User: The target is an HTH hxlR-type domain-containing protein from bacteria.

Target sequence: MPHKKTEHQLSQSKCPIARAAALVGDPWVLLILRELREEARRFNELRNAIANISPRTLSARLKFLEQEGIVARTVIPETPPHVEYSLTEKGRALVPIIAQLQEYGETWLKT

Starting minibinder: MKIEKEVIEKLYKKGDDEYKEFAKFLEKYITEEMAEEVLEALEYDDDALLMDLFDKYEEEVKKKEEQ

Backbone model:
């Protein structure tokens, strides 16, 4: 599981794979990206879609992804107002990778 | 106070252990300012902010007790 110190060290690596691992080497991050690939989501939509994720974990991962420029947090000025999360251009570049991980899981990691 | 009681009740109703933990924390430490911040996060359906506020308040209480 990624750790804040480990993620920081890898994010500064000269190895591009290590830098990518710092970003997506957390299963919760991968599942969040999966849910955001087609449309923006509210916090509780993400929590309900990702089995067993706690609110504290989801909040920490969304904050991390926002800091990394992968996810955008937007206040929607409706009545009542609400917050949505969506993929940035940088985040959307990960969608083909998520699709390949899903295919691998379906083919090679059957339950 | 009405607002303080309201936000604590709303947190208990969310059901998750971490929201119940926050509600119990607020029963002990809530101020008028905390109540206003939590109420706003609840009105925006902003659970990420709720968790950030909990972390923030825990750190503030810890820091004050160390001094």
């Amino acid at each position: 599981m990624p750790h804040k110190k480990t993620e920081h060290q890898l994010s500064q690596s000269k190895c591009p794979i290590a830098r990518a691992a710092a970003l997506v080497g957390d299963p919760w991050v991968l599942l969040i990206l999966r849910e955001l690939r087609e449309e923006a989501r509210r916090f509780n939509e993400l929590r309900n879609a990702i089995a067993n994720i706690s609110p504290r974990t989801l909040s920490a991962r969304l904050k991390f992804l926002e800091q990394e420029g992968i996810v955008a947090r937007t206040v929607i000025p409706e009545t009542p107002p609400h917050v949505e999360y969506s993929l940035t251009e940088k985040g959307r570049a990960l969608v083909p990778i998520i699709a390949q991980l899903q295919e691998y899981g379906e083919t090679w990691l059957k339950t | 106070m009405k607002i303080e009681k309201e936000v604590i009740e709303k947190l208990y109703k969310k059901g998750d252990d971490e929201y119940k933990e926050f509600a119990k924390f607020l029963e002990k430490y809530i101020t008028e300012e905390m109540a206003e911040e939590v109420l706003e996060a609840l009105e925006y359906d902003d659970d990420a902010l709720l968790m950030d506020l909990f972390d923030k308040y825990e750190e503030e209480v810890k820091k004050k007790e160390e001094q």

All structures and binding effects here are computed, not measured.

In the binder, Glu18 hydrogen-bonds to target Ser54 and the Arg56 backbone, Tyr44 rests on target Val75 and Pro81, Asp45 pairs with target Arg42, and Asp47 lies against target Phe43. What happens to predicted binding with Glu18Met, Tyr44Ser, Asp45Tyr and Asp47Met?

Model: It gets weaker, with no reliable pose, so the starting sequence remains the working design. Losing three carboxylates and an aromatic ring may cost both polar contacts and packing.

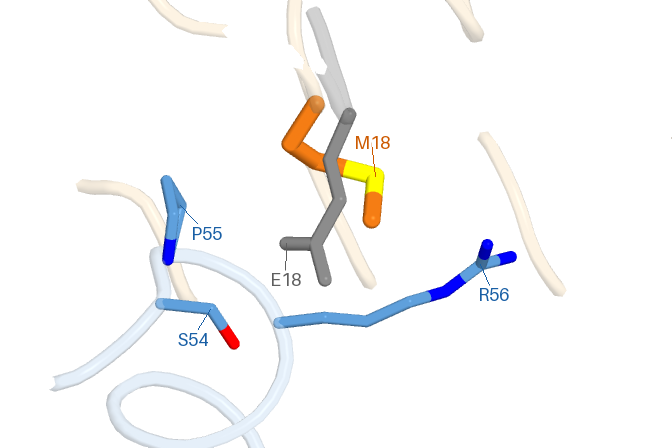
Glu18Met, overlaid on the earlier pose, by target Ser54, Pro55 and Arg56, with the old side chain gray, the new orange and the target blue. Dashes in these pictures mark polar contacts in a single prediction; the description keeps to bonds found in a majority of the models.

User: Binder Asp52 forms a salt bridge with target Lys63. Is a variant with Asp52Tyr and Asp47Met, at the target Phe43 contact, predicted to bind tighter or looser?

Model: Much looser, and its placement is uncertain. Both bulkier residues may fit poorly, but their effects can't be separated.

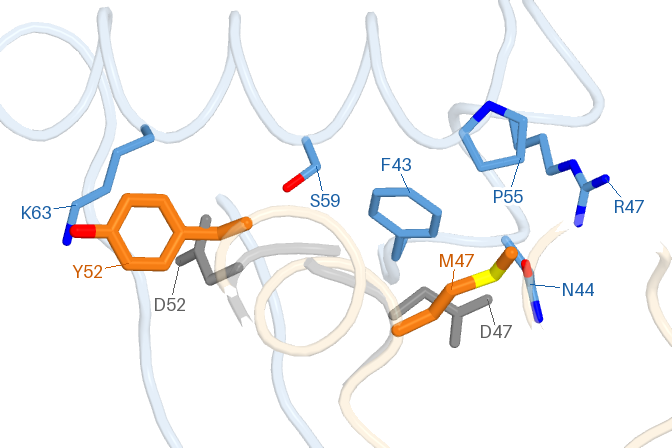
Asp47Met and Asp52Tyr near target Phe43, Asn44 and Lys63.

User: Binder Asp16 contacts target Arg47 and Pro55, Glu43 grazes target Pro80 and Pro81, Ala48 sits on target Phe43 and Ser59, and Phe54 meets target Arg56. Are Asp16Asn, Glu43Leu, Ala48Pro and Phe54Arg together likely to be harmful?

Model: Yes, likely very harmful, and no dependable pose emerges. Proline may disrupt the backbone hydrogen bond between Ala48 and target Ser59, while the new arginine could repel target Arg56.

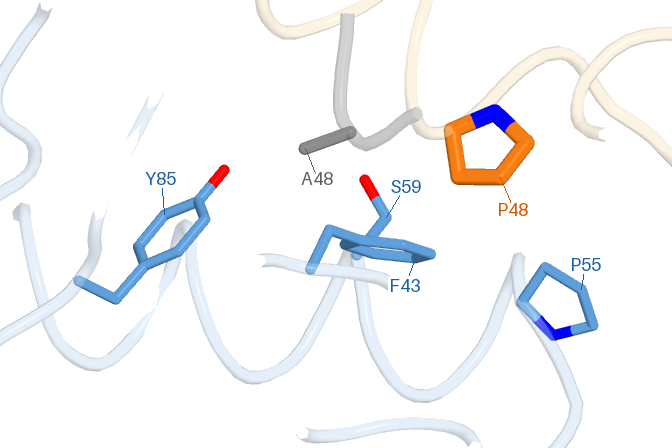
Ala48Pro near target Phe43 and Ser59.

User: Are Glu18His and Asp47Asn, replacing the acids at target Ser54 and Phe43, deleterious to binding?

Model: Yes, they are predicted to be deleterious, with no trustworthy placement. Both remove negative charge facing an arginine-rich surface, which may explain it.

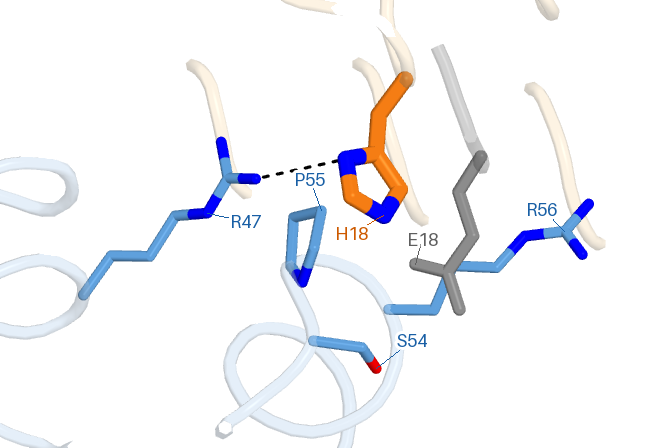
Glu18His near target Ser54, Pro55 and Arg56.

User: Does Asp45Glu, in the binder loop that pairs with target Arg42, enhance binding?

Model: Yes, it enhances predicted binding and joins the working design. The salt bridge persists, and the extra methylene perhaps lets the carboxylate reach it more comfortably.

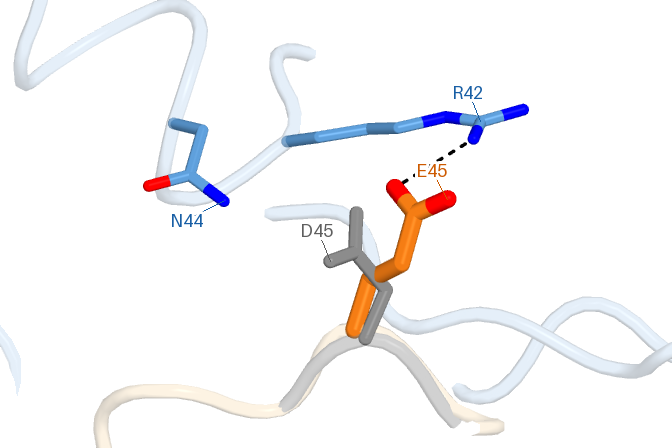
Asp45Glu beside target Arg42 and Asn44.

User: Binder Lys14 brushes target Asn44, Glu43 skims target Pro80 and Pro81, and Glu45 pairs with target Arg42. Tyr44 covers target Val75 and Pro81 and now shares a backbone hydrogen bond with Val83. What happens with Lys14Glu, Glu43Ala, Tyr44His and Glu45Arg?

Model: Predicted binding gets much weaker, and the pose is unresolved. Arg45 would put like charges together at target Arg42, and histidine offers less hydrophobic surface than tyrosine. Either could contribute.

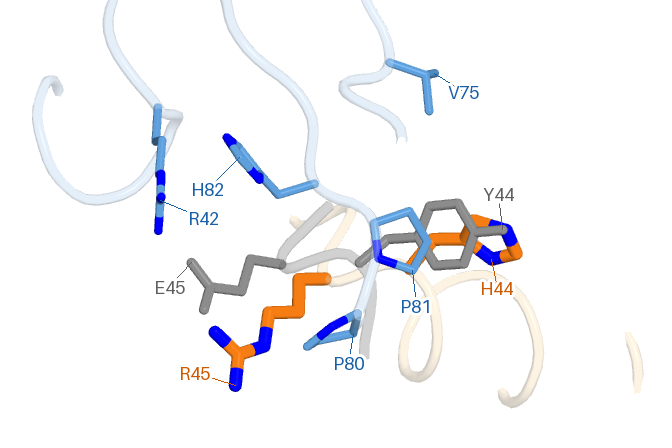
Tyr44His and Glu45Arg near target Arg42, Val75 and Pro81.

User: Binder Glu18 contacts target Ser54 and Arg56, while Glu43 only skirts target Pro80 and Pro81. Is the variant with Glu18Asp and Glu43Tyr tighter or looser?

Model: Tighter in the predictions, so both carry forward. Asp18 hydrogen-bonds to target Ser54 and the Arg56 backbone and packs against Pro55 and Arg56. A short carboxylate seems well suited to capping the start of this target helix. Tyr43 lies against both prolines, whose rings are good partners for aromatics. Either mutation could drive the gain, which comes despite binder Tyr44 losing its backbone hydrogen bond.

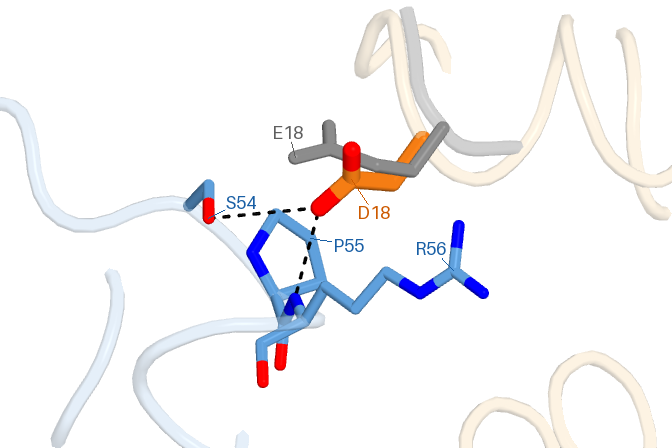
Glu18Asp beside target Ser54, Pro55 and Arg56.

User: Binder Asp16 and Asp52 form salt bridges with target Arg47 and Lys63, respectively. Are Asp16Asn and Asp52Gln likely to be harmful?

Model: No, likely beneficial, and both enter the working design. Asn16 rests on target Pro55 and Gln52 on target Lys63, with both salt bridges gone. The contacts don't explain the gain, though exposed salt bridges often contribute little because water competes for the charges.

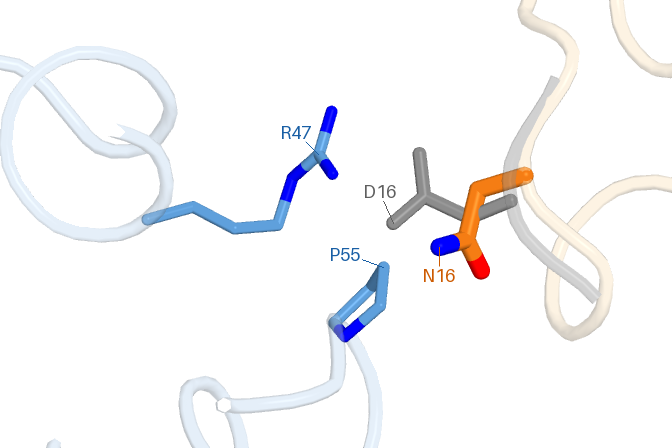
Asp16Asn near target Arg47 and Pro55.

User: Binder Asp18 caps the target helix at Ser54, and Tyr44 covers target Val75 and Pro81. Are Asp18Ser and Tyr44Trp deleterious?

Model: Yes, strongly so in the predictions. Trp44 keeps both partners, but Ser18 touches only target Pro55 and loses both hydrogen bonds. That loss is the likelier cause, although tryptophan isn't tested alone.

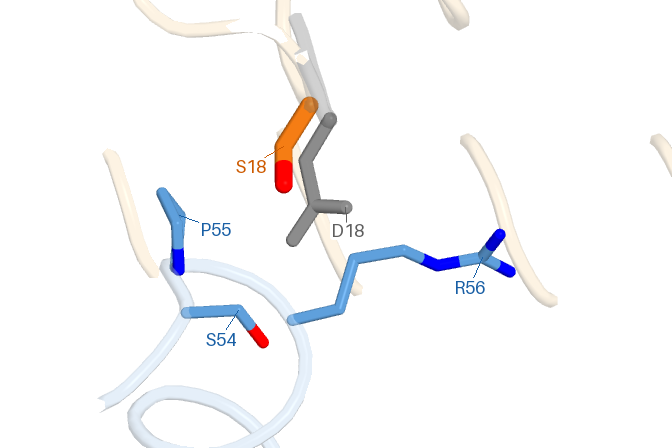
Asp18Ser near target Ser54, Pro55 and Arg56.

User: Binder Asn16 touches target Pro55, and Phe54 lies against target Arg56. Do Asn16Glu and Phe54Glu enhance binding?

Model: No, they reduce predicted binding. Glu16 pairs with target Arg47 and Glu54 with target Arg56, but binder Glu58 loses its own bridge to Arg56. The new acid may simply displace an existing partner while giving up the ring's packing.

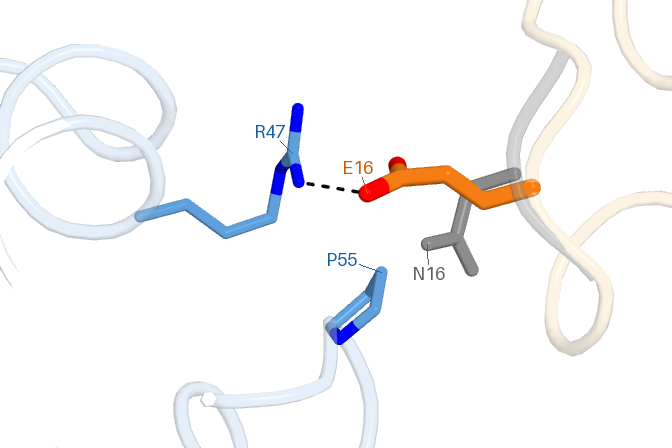
Asn16Glu near target Arg47 and Pro55.

User: What happens with Tyr44Arg and Glu45Met, replacing the ring on target Val75 and Pro81 and the acid at target Arg42?

Model: Computed binding gets far weaker, without a reliable pose. A charged group on a hydrophobic patch and a lost salt bridge are both plausible causes.

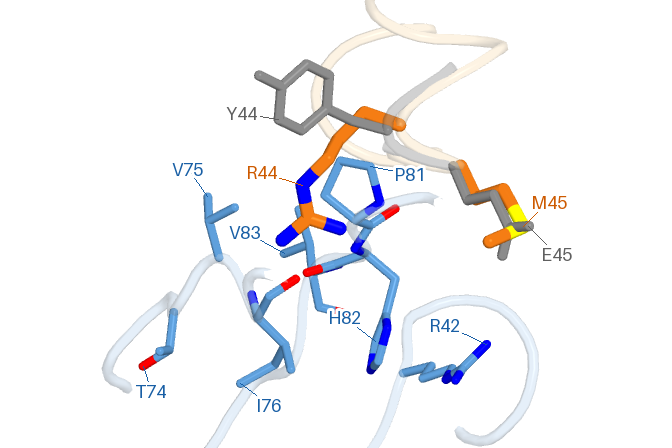
Tyr44Arg and Glu45Met, overlaid on the earlier pose, near target Arg42, Val75 and Pro81.

User: Binder Asp55 pairs with target Arg56. Is a variant combining Asp55Tyr with Tyr44Lys, on target Val75 and Pro81, tighter or looser?

Model: Far looser, as modelled. Lys44 comes close to target Arg73, Tyr55 finds no lasting partner, and binder Asp18 stops packing against target Arg56. Repulsion probably adds to the loss of useful contacts.

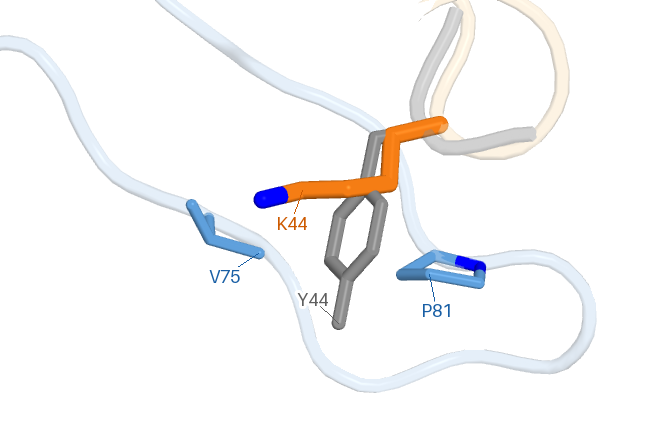
Tyr44Lys near target Val75 and Pro81.

User: Binder Asp47 lies against target Phe43. Is Asp47Ser alone likely to be harmful?

Model: Yes, likely very harmful. Serine still touches target Phe43, so the contacts don't account for it. Aspartate's charge or its shape at the start of the binder's fourth helix may matter, which would also fit the setbacks in variants carrying methionine or asparagine here.

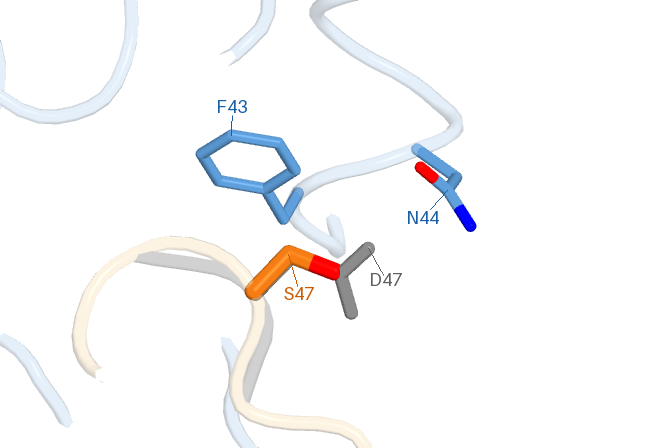
Asp47Ser beside target Phe43 and Asn44.

User: Binder Asp18 bonds to target Ser54 and Arg56, Tyr19 rests on target Pro55, Glu21 grazes target Arg56, and Ala48 sits against target Phe43 and Ser59. Are Asp18Asn, Tyr19Leu, Glu21Gln and Ala48Gln deleterious?

Model: Yes, predicted binding falls sharply, and placement is uncertain. Asparagine may cap the helix less well, and glutamine may crowd alanine's space, but neither is isolated.

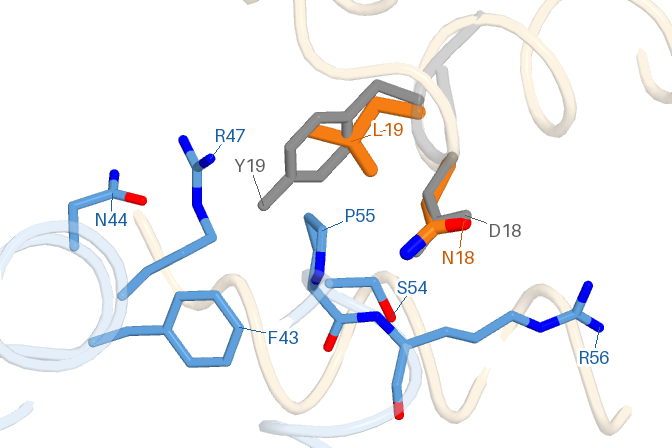
Asp18Asn and Tyr19Leu, overlaid on the earlier pose, near target Ser54, Pro55 and Arg56.

User: Do Asp18Phe and Asp47Leu, at the target Ser54 and Phe43 contacts, enhance binding?

Model: No, they greatly reduce predicted binding and leave no convincing pose. Neither side chain can hydrogen-bond or offset positive charge, which probably matters more here than added hydrophobic surface.

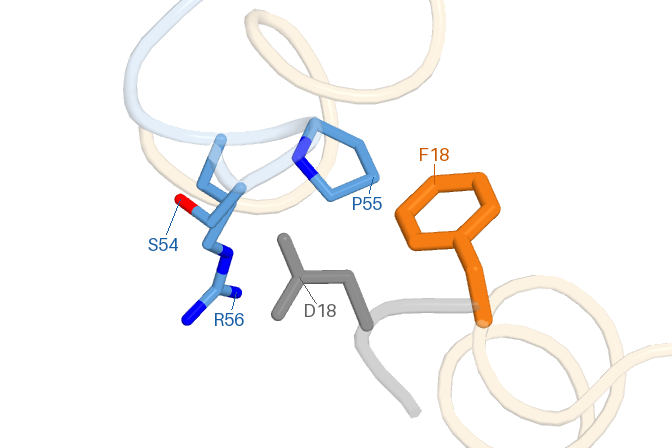
Asp18Phe near target Ser54, Pro55 and Arg56.

User: Binder Tyr19 rests on target Pro55, and Tyr44 on target Val75 and Pro81. What happens with Tyr19Phe and Tyr44Phe?

Model: Binding is expected to weaken. Both rings keep their prolines, but Phe44 loses target Val75. Binder Glu45 also loses its salt bridge, while Asp47 gains a hydrogen bond to target Asn44. The hydroxyls may help seat the binder, though which one matters is unclear.

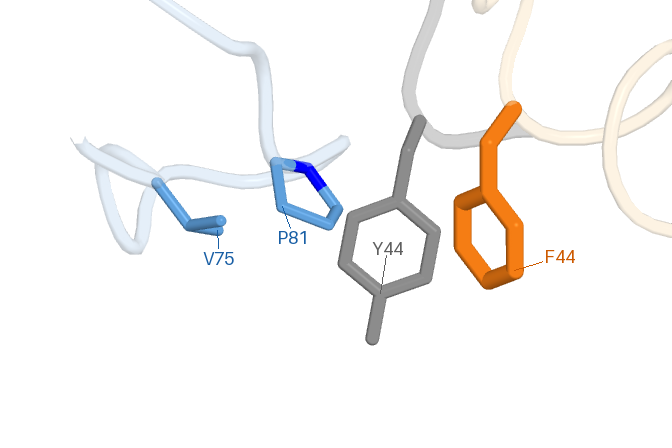
Tyr44Phe near target Val75 and Pro81.

User: Binder Lys2, Lys24 and Leu42 make no lasting target contact, and Glu45 pairs with target Arg42. Is the variant with Lys2Ser, Lys24Glu, Leu42Phe and Glu45Asp tighter or looser?

Model: Tighter by prediction, so it becomes the working design. The first three positions still lack steady contacts. The restored Asp45 only brushes target Arg42, Pro81 and His82, while binder Asp47 gains a hydrogen bond to target Asn44. Since glutamate at 45 was favored on its own, the other mutations may supply the gain, perhaps through a more negative charge or altered internal packing.

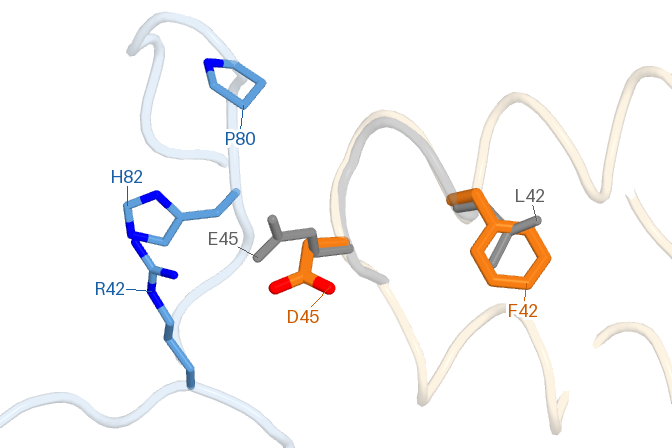
Glu45Asp and Leu42Phe near target Arg42, Pro80 and His82.

User: Binder Tyr19 lies on target Pro55, while Asp46 pairs with target Arg73 and touches Val83. Are Tyr19Phe and Asp46Thr likely to be harmful?

Model: Yes, likely very harmful. Phe19 keeps target Pro55 and Thr46 keeps target Val83, but the salt bridge disappears. Binder Tyr44 also slips off target Val75, and Ala48 off target Ser59. This suggests Asp46 anchors the region, although Tyr19Phe may contribute.

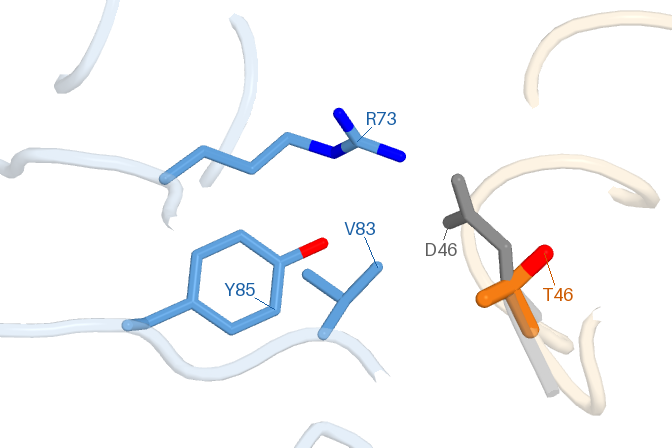
Asp46Thr near target Arg73, Val83 and Tyr85.

User: Which design comes out best, and what does this target want?

Model: The best is the working design, with a confidently modelled interface and far better predicted binding than the start. It carries Lys2Ser, Asp16Asn, Glu18Asp, Lys24Glu, Leu42Phe, Glu43Tyr and Asp52Gln.

Final sequence: MSIEKEVIEKLYKKGNDDYKEFAEFLEKYITEEMAEEVLEAFYYDDDALLMQLFDKYEEEVKKKEEQ

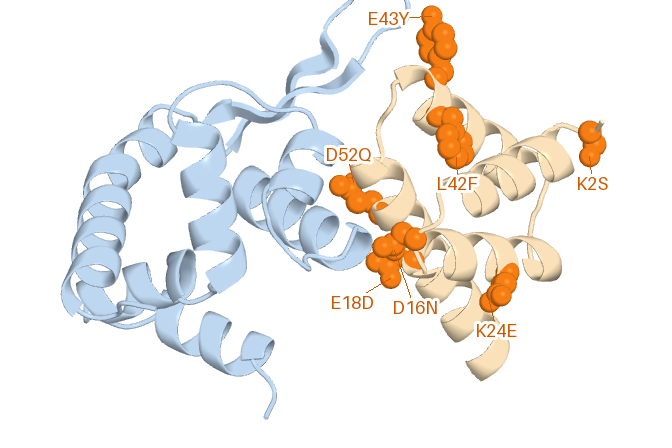
The final complex, with the target pale blue, the binder pale orange and the mutated side chains as orange spheres.

The predictions favor well-placed acids on the binder: Asp18 at target Ser54 and the Arg56 backbone, Asp46 at target Arg73, and Asp47 at target Phe43 and Asn44. Asp47 has the most direct support, from a single mutation. Binder Asp55 and Glu58 pair with target Arg56, while Phe54 and Met51 pack against it.

They also favor binder tyrosines on the target's prolines: Tyr19 on Pro55, Tyr43 on Pro81, and Tyr44 on Pro81 and Val75. Binder position 48 appears to need a small residue whose backbone can bond to target Ser59. Neutral amides serve at binder positions 16 and 52, and either acid works at 45, so not every salt bridge needs keeping.

The predictions argue against positive charge at binder positions 44, 45 and 54, replacing the aspartates at 18, 46 or 47 with neutral residues, and trading packing for another acid at target Arg56. Most of these lessons come from combined mutations, so individual contributions remain uncertain.